The target, an X8 domain-containing protein from Lamiales: MNKTNVSLFLVFCLFGTVYGYETKFEPNGHKQTVNWCISQANAPQDKLQAFIDYGCGVVDCSAIQLGGRCYDPNTVEGHASYVLDLVYKKQNSCNTDIGIITTVDPSYEGCDYP

The starting design, a 70-residue minibinder: GQQERDEAELRNLEAEEKFLLKDMEIFKELLRQAGGTDPELIEALLIIPRDLARVARKIREVRARLAAAQ

The predicted pose of the binder on its target:
Amino acid sequence: MNKTNVSLFLVFCLFGTVYGYETKFEPNGHKQTVNWCISQANAPQDKLQAFIDYGCGVVDCSAIQLGGRCYDPNTVEGHASYVLDLVYKKQNSCNTDIGIITTVDPSYEGCDYP
Amino acid sequence: GQQERDEAELRNLEAEEKFLLKDMEIFKELLRQAGGTDPELIEALLIIPRDLARVARKIREVRARLAAAQ
């Protein structure tokens, strides 16, 4: 048991693991949240809405529905951005006509992107 | 009533502000990674501040209405 390495490494890497000191790529080796797909700033509103309609048929959109954690802001851009990421994580596909891949976590207060 | 609608509007606008601030952070980093010259990313960084200014103005207006109804 080696607690001295636990405090910093475990907190960041390991709300699910703790191990050794090659933590470095361990979080990235999981790759669950390394990249996200989000809406482009100039994406047309009608295309974003069409994507929401499509995406909510293939992923669980409860988070962008009234009462969901990602409902606010109630904007097409916000909702589509979240659904783009859901579809990306489920199907490994980012619609580059309206979306773009980022390595910056797009989560904001109240709304965690998977 | 009207106060309840204004309070809901304020919450929604504050969330939009948070979303846009995160968007600005993201697109700044994307542009940096692309070498500073990608025209689509440059356009995003013209759009997002304009939208933030609009949202900031609406927040002030709603807060003023709520304060006046006090």
């Amino acid at each position: 048991m080696n607690k001295t390495n636990v405090s910093l490494f475990l907190v960041f890497c390991l709300f699910g693991t703790v191990y050794g000191y090659e933590t470095k790529f361990e979080p990235n080796g999981h790759k669950q949240t390394v990249n996200w797909c989000i809406s482009q700033a100039n994406a047309p509103q009608d295309k974003l809405q069409a994507f929401i309609d499509y995406g909510c048929g293939v992923v669980d959109c409860s988070a962008i529905q009234l009462g969901g954690r990602c409902y606010d802001p109630n904007t097409v851009e916000g909702h589509a951005s979240y659904v783009l990421d859901l579809v990306y994580k489920k199907q490994n596909s980012c619609n580059t006509d309206i979306g773009i891949i980022t390595t910056v976590d797009p989560s904001y207060e109240g709304c965690d992107y998977p | 009533g009207q106060q309840e609608r204004d309070e809901a509007e304020l919450r929604n606008l504050e969330a939009e502000e948070k979303f846009l601030l995160k968007d600005m952070e993201i697109f700044k980093e994307l542009l940096r990674q692309a070498g500073g010259t990608d025209p689509e990313l440059i356009e995003a960084l013209l759009i997002i501040p304009r939208d933030l200014a609009r949202v900031a103005r609406k927040i002030r207006e709603v807060r003023a209405r709520l304060a006046a109804a006090q």

The site combines target strand residues, including Ile38, Ile100 and Thr102, a helical stretch bearing Gly78 and Ser81, and loops around Ala41, Pro73 and Val104 to Glu109. Binder helix 1 lies across this surface from Asn12 to Gln33, while helix 2 meets target Ala41 and Asn42. All structures and outcomes here are computed, with predictions rather than experiments deciding each verdict. Each mutant is made from, and compared with, the best design so far, called the incumbent.

## Mutant 1: I48M

Q: What happens when I48M puts a flexible methionine into binder helix 2?

A: It is expected to hurt badly. Binder Ile48 rests against target Ala41, whereas the mutant has no reliably predicted placement. Both side chains are hydrophobic, so the compact, branched shape of isoleucine may be what matters.

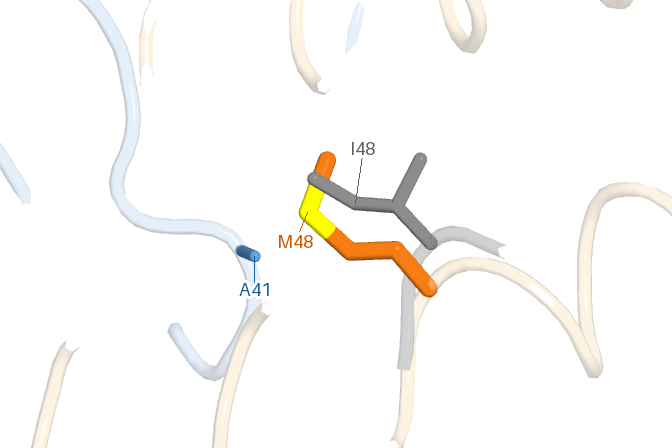
I48M laid onto the earlier pose near target Ala41, with the old side chain gray, the new one orange and the target's residues blue. Dashes in these pictures mark polar contacts in a single prediction; only those that persist from model to model count as bonds in the text.

## Mutant 2: I26W

Q: How does I26W, a much larger hydrophobic side chain in binder helix 1, fare?

A: This mutation is expected to hurt greatly. Binder Ile26 nestles among target Ile38, Thr102, Val104 and Pro106, and with tryptophan no convincing complex emerges. The indole ring is probably too bulky for that space.

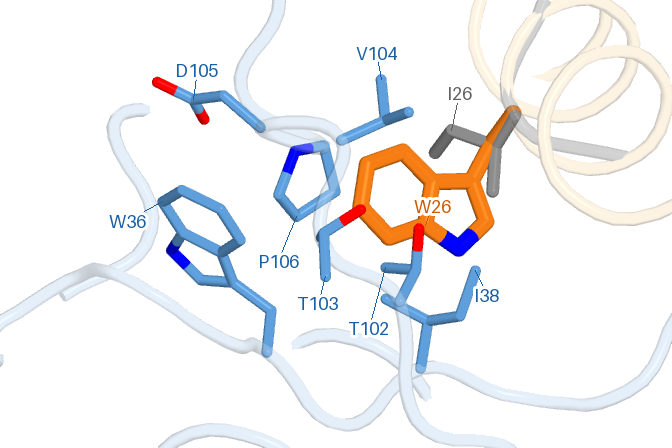
I26W overlaid on the earlier pose, with target residues including Ile38, Thr102, Val104 and Pro106.

## Mutant 3: F19Y

Q: F19Y adds a hydroxyl to a ring in binder helix 1. What follows?

A: Expect it to hurt severely. Binder Phe19 lies against target Pro73, Gly78, Ser81 and Tyr108, but the tyrosine version cannot be placed with confidence. Plausibly the ring fits so closely that a hydroxyl finds neither room nor a hydrogen-bond partner.

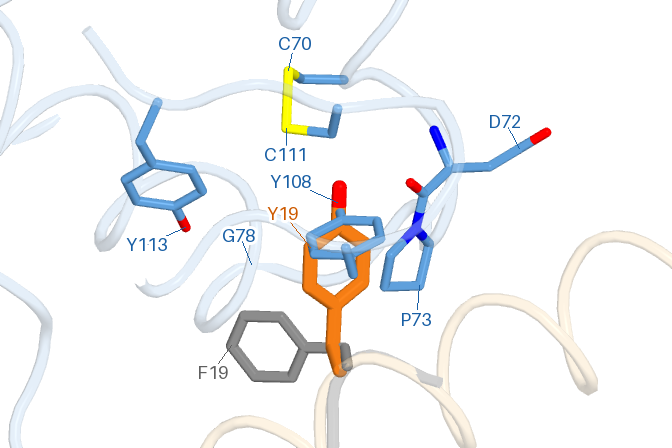
F19Y set onto the earlier pose, with target residues including Pro73, Gly78, Tyr108 and Tyr113.

## Mutant 4: F27D

Q: What does F27D do by trading a ring for a carboxylate in binder helix 1?

A: The trade is expected to hurt a great deal. Binder Phe27 covers target Ile38 and Ile100, and with aspartate the docking becomes uncertain. A short, charged group is presumably a poor cover for these nonpolar strand residues.

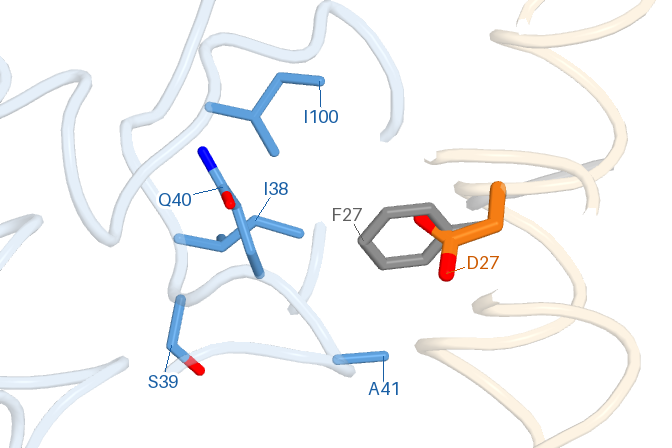
F27D with target Ile38, Ser39, Gln40, Ala41 and Ile100.

## Mutant 5: E40T

Q: And E40T, which swaps glutamate for a small, neutral threonine in binder helix 2?

A: It is expected to hurt sharply. Binder Glu40 only grazes target Gln40 and Asn42, yet the mutant lacks a dependable pose. Such light contacts do not explain so large an effect, though threonine's lower helix propensity might contribute.

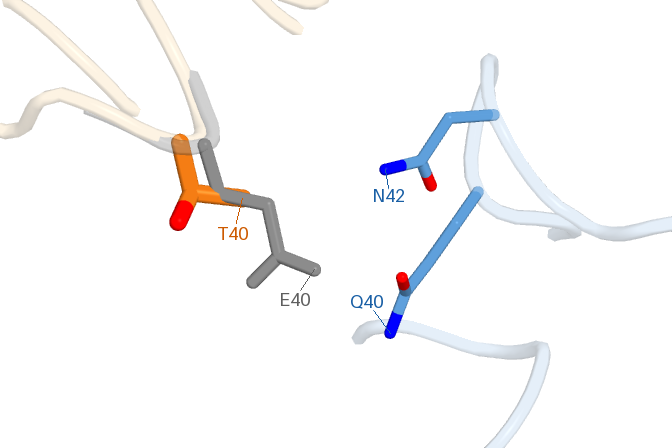
E40T superimposed on the earlier pose beside target Gln40 and Asn42.

## Mutant 6: F27A

Q: What if F27A trims this side chain in binder helix 1 to a methyl group?

A: Trimming is expected to hurt heavily. Binder Ala27 keeps no consistent contact where the ring met target Ile38 and Ile100. Elsewhere, binder Phe19 picks up target Glu77, while binder Glu25 loses target Val104. Since neutral alanine suffers as well as aspartate, the missing ring is the likely common cause.

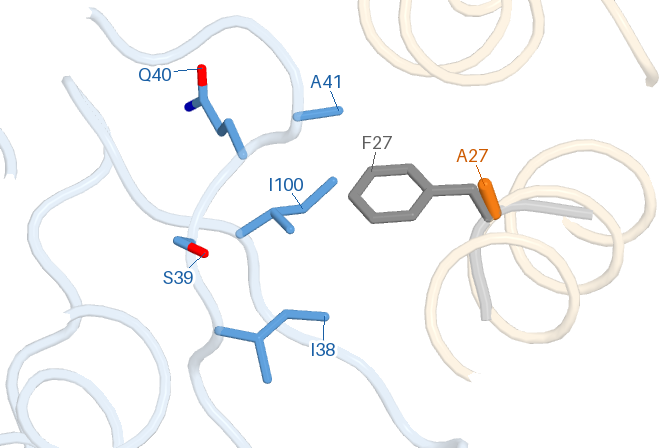
F27A with target Ile38, Ser39, Gln40, Ala41 and Ile100.

## Mutant 7: E29F

Q: E29F replaces an acid with an aromatic ring in binder helix 1. Which way does it go?

A: It is expected to hurt, and by a wide margin. Binder Glu29 leans on target Val104, and the mutant has no trustworthy placement. The position may be largely exposed, suiting a side chain whose stem touches valine while its charged tip stays in water.

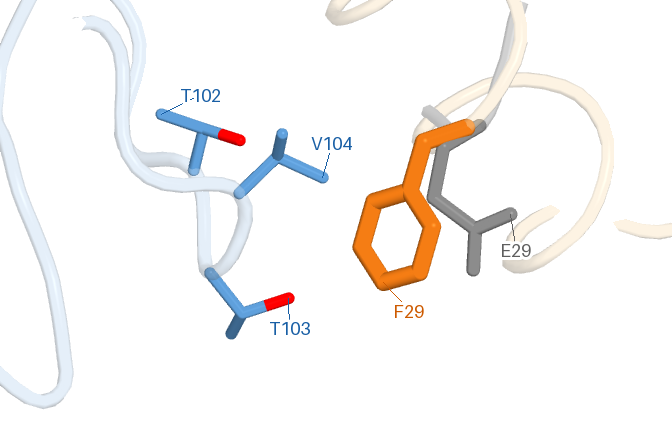
E29F laid onto the earlier pose near target Thr102, Thr103 and Val104.

## Mutant 8: I26K

Q: What comes of I26K, which brings a long, positive side chain into binder helix 1?

A: Lysine is expected to hurt badly. The fit of binder Ile26 against target Ile38, Thr102, Val104 and Pro106 gives way to an uncertain complex. Burying a charge in this mostly nonpolar hollow is probably costly.

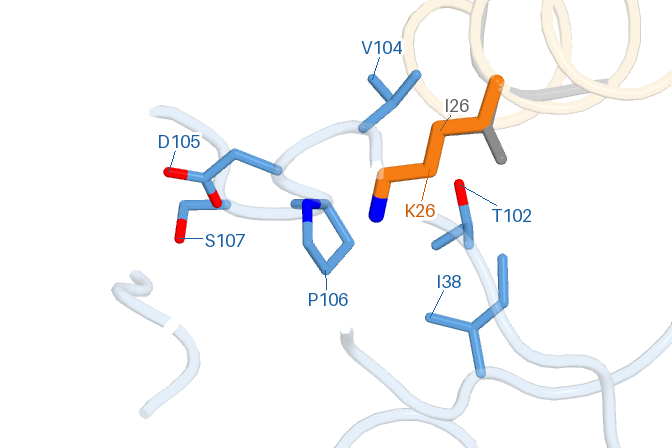
I26K overlaid on the earlier pose, with target residues including Ile38, Thr102, Val104 and Pro106.

## Mutant 9: E16D

Q: E16D keeps the charge but shortens a side chain in binder helix 1. What is the effect?

A: The shortening is expected to hurt greatly. Binder Glu16 lies along target Pro73 and Thr75, while the aspartate mutant finds no reliable pose. The lost methylene may supply that packing, and aspartate is also generally less comfortable in a helix.

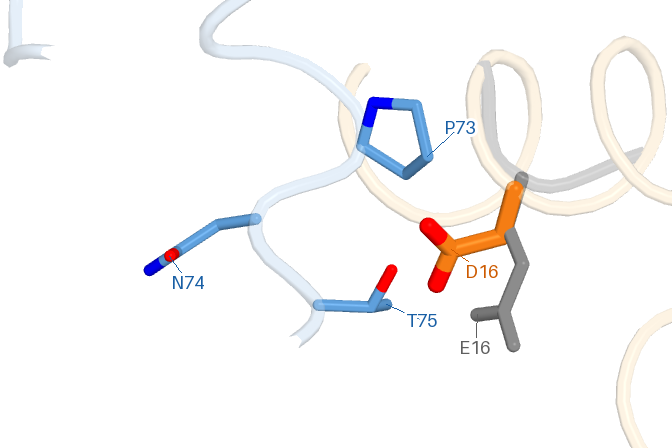
E16D set onto the earlier pose beside target Pro73, Asn74 and Thr75.

## Mutant 10: A15T

Q: How does the design respond to A15T, a branched, polar replacement in binder helix 1?

A: Expect this to hurt severely. Binder Ala15 sits against target Asp72 and Pro73, and with threonine the arrangement of the chains is in doubt. The helix seems to approach this loop too closely for much more than a methyl group.

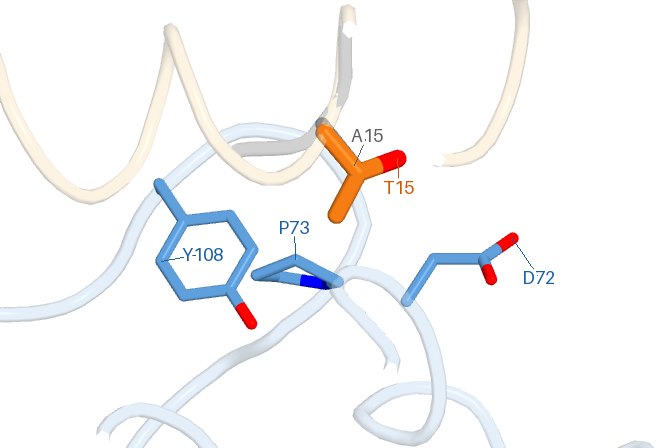
A15T superimposed on the earlier pose near target Asp72, Pro73 and Tyr108.

## Mutant 11: K22E

Q: What does the charge reversal K22E do in binder helix 1?

A: It is expected to hurt a great deal. Binder Lys22 contacts target Pro106, and the mutant cannot be docked convincingly. Glutamate may lose the packing of lysine's long stem, and it could also be repelled by nearby target Asp105 and Glu109.

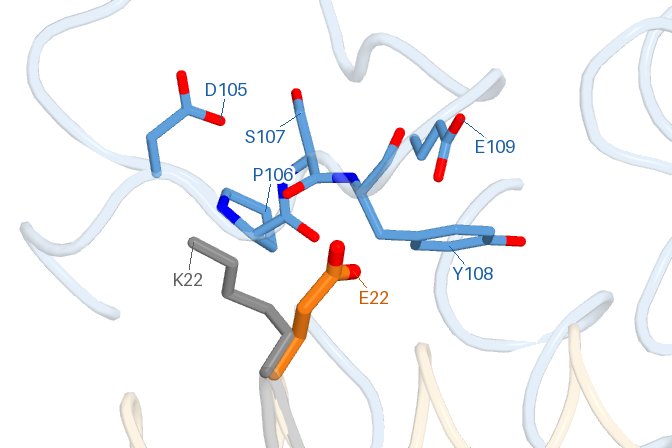
K22E laid onto the earlier pose beside target Asp105 through Glu109.

## Mutant 12: K58E

Q: What does the charge reversal K58E do in binder helix 2?

A: This one is expected to help greatly. Neither lysine nor glutamate at binder position 58 touches the target consistently, so contacts do not explain the gain. Altered charge interactions within the binder are one possibility. The mutant becomes the incumbent, and K58E is carried forward.

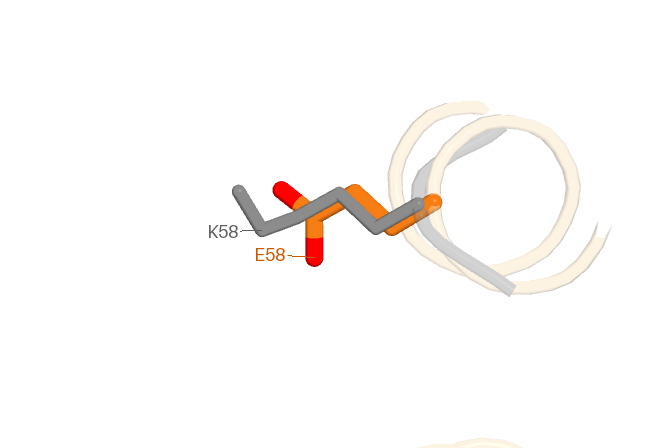
K58E, with no target residue close enough to be drawn.

## Mutant 13: F19N

Q: How does F19N, a small amide in binder helix 1, fare in this incumbent?

A: Asparagine is expected to hurt heavily. Here binder Phe19 touches target Pro73, Glu77, Gly78, Ser81 and Tyr108, and without it the placement is unreliable. Together with F19Y, this suggests a pocket matched to both the size and the nonpolar character of phenylalanine.

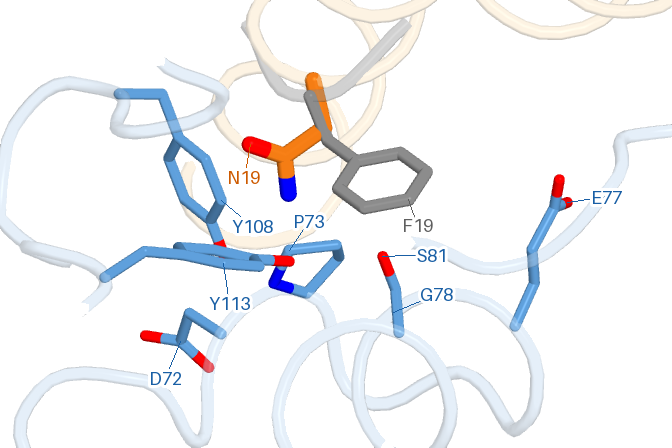
F19N overlaid on the earlier pose, with target residues including Pro73, Glu77, Gly78, Ser81 and Tyr108.

## Mutant 14: I48Y

Q: What happens when I48Y introduces a tyrosine into binder helix 2?

A: It is expected to hurt badly. Binder Ile48 meets target Ala41, but the tyrosine makes no lasting target contact, and the binder adopts a different pose. As with methionine, a longer side chain apparently cannot stand in for compact isoleucine.

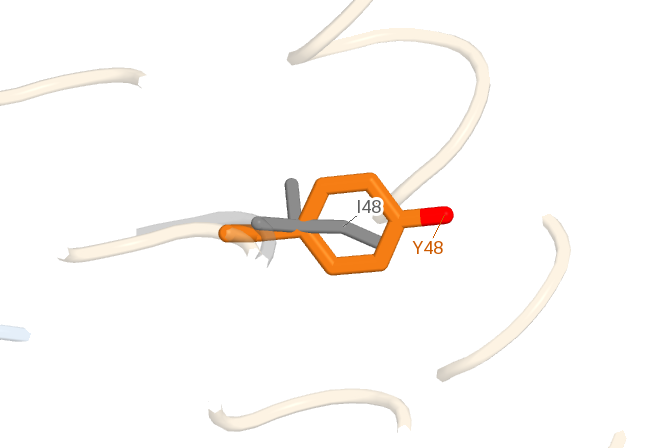
I48Y with the old binder laid onto the new pose and no target residue near enough to be drawn.

## Mutant 15: K28E

Q: K28E turns a positive residue negative in binder helix 1. What results?

A: The mutation is expected to help. Binder position 28 has no stable target contact before or after, but binder Glu40 gains a hydrogen bond to target Asn42. The benefit therefore looks indirect, perhaps through a small adjustment between the helices. K28E joins K58E in the new incumbent.

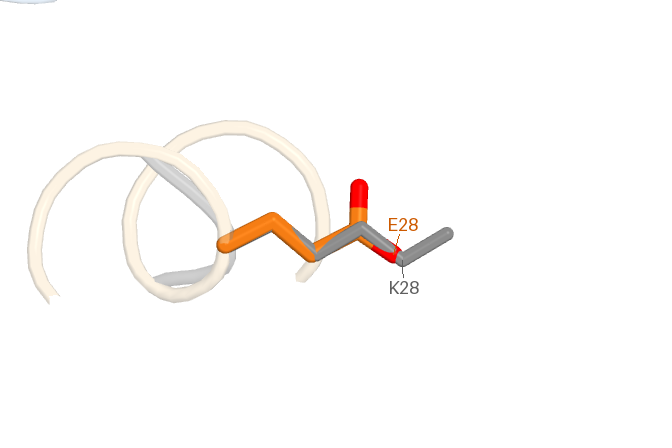
K28E, with no target residue within drawing range.

## Mutant 16: K22Y

Q: What about K22Y, an uncharged aromatic replacement in binder helix 1?

A: Expect it to hurt sharply. In the incumbent, binder Lys22 rests on target Pro106 and hydrogen-bonds to the backbone of target Asp105, whereas the mutant has no credible pose. Since tyrosine also suffers, repulsion alone cannot account for this position. Lysine's slender stem and donor tip probably suit the loop.

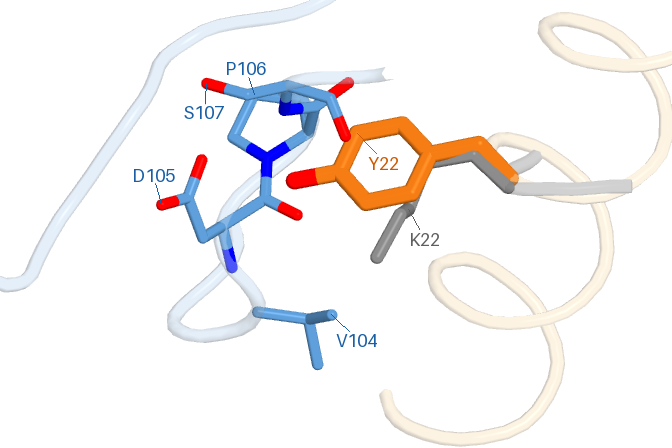
K22Y set onto the earlier pose near target Val104, Asp105, Pro106 and Ser107.

## Mutant 17: D23Y

Q: D23Y exchanges a short acid for tyrosine in binder helix 1. Where does that leave the design?

A: It is expected to make little difference. Binder Asp23 only brushes target Ile38. The tyrosine packs against target Ile38 and Ser39, and hydrogen-bonds to target Ser81 and to both the backbone and side chain of Ser39. The cost of stripping water from these polar groups may offset the new contacts. The mutation is not kept.

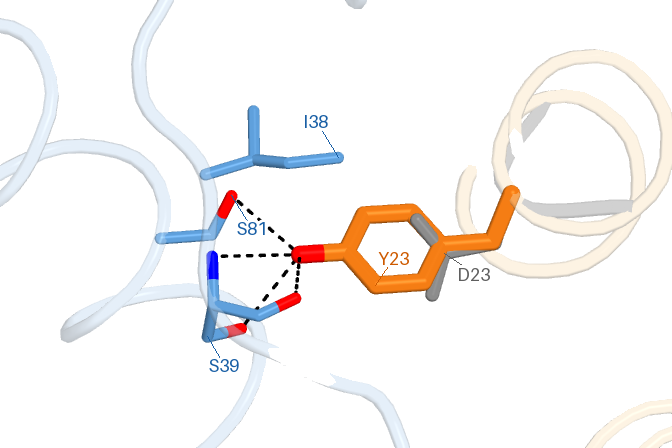
D23Y with target Ile38, Ser39 and Ser81.

## Mutant 18: F27D

Q: What does F27D do in binder helix 1 now that K28E/K58E is present?

A: It is expected to hurt, though by less than before. Binder Phe27 contacts target Ile38, Gln40 and Ile100, while aspartate merely skims target Ala41. Binder Glu25 also loses target Val104. This background may cushion the loss, but the ring still appears to be preferred.

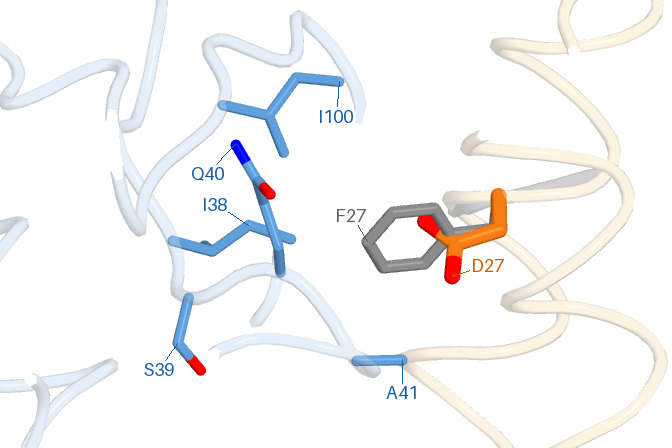
F27D beside target Ile38, Ser39, Gln40, Ala41 and Ile100.

## Mutant 19: I26L

Q: I26L swaps isoleucine for its isomer in binder helix 1. What does moving the branch do?

A: The swap is expected to hurt greatly. Binder Leu26 keeps target Val104 and Pro106 but loses target Ile38 and Thr102, and the pose shifts. Binder Lys18 and Glu25 part from target Tyr108 and Val104, respectively, and binder Lys22 loses its hydrogen bond to target Asp105. Taken with tryptophan and lysine, leucine suggests that this hollow selects for isoleucine's particular shape.

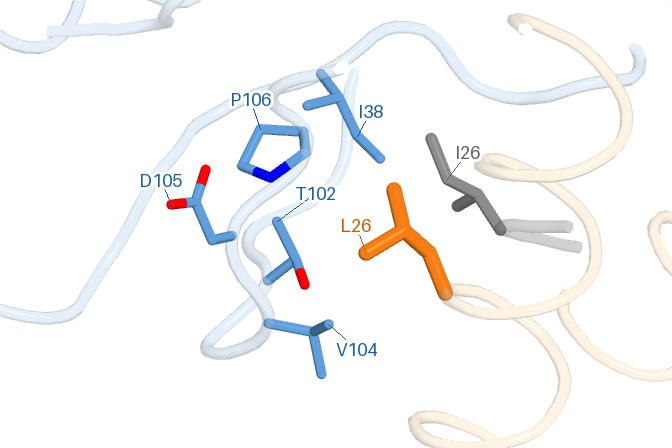
I26L with target Ile38, Thr102, Val104, Asp105 and Pro106.

## The design and its lessons

The best design overall is K28E/K58E, which is predicted to be far better than the start and has a confidently modelled interface.

Its sequence: GQQERDEAELRNLEAEEKFLLKDMEIFEELLRQAGGTDPELIEALLIIPRDLARVAREIREVRARLAAAQ

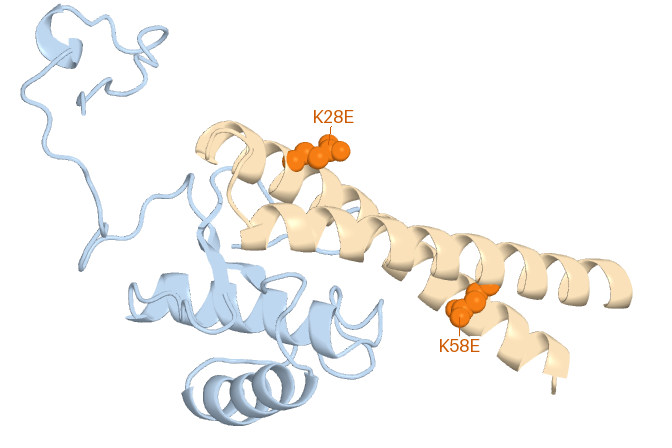
The whole final complex, with the target pale blue, the binder pale orange and the K28E/K58E side chains as orange spheres.

The predictions favor a closely fitted hydrophobic face on binder helix 1. Binder Phe19 supplies a plain aromatic ring for target Pro73, Gly78, Ser81 and Tyr108. Binder Ile26 uses its beta-branched shape to bridge target Ile38 and Thr102 to the loop at Val104 and Pro106, and binder Phe27 covers target Ile38 and Ile100.

Around this core, they favor a tiny binder Ala15 and a full-length Glu16 beside target Pro73, and binder Lys22 reaching the backbone of target Asp105. Glutamate is preferred to the replacements tried at binder positions 29 and 40, and a compact binder Ile48 suits target Ala41.

The predictions disfavor adding bulk or polarity to the core, removing its rings, and even conservative swaps such as F19Y, E16D and I26L. Extra contacts, as with D23Y, need not bring a gain. The expected improvements come instead from replacing lysine with glutamate at binder positions 28 and 58, off the contact surface, with the fitted face left intact.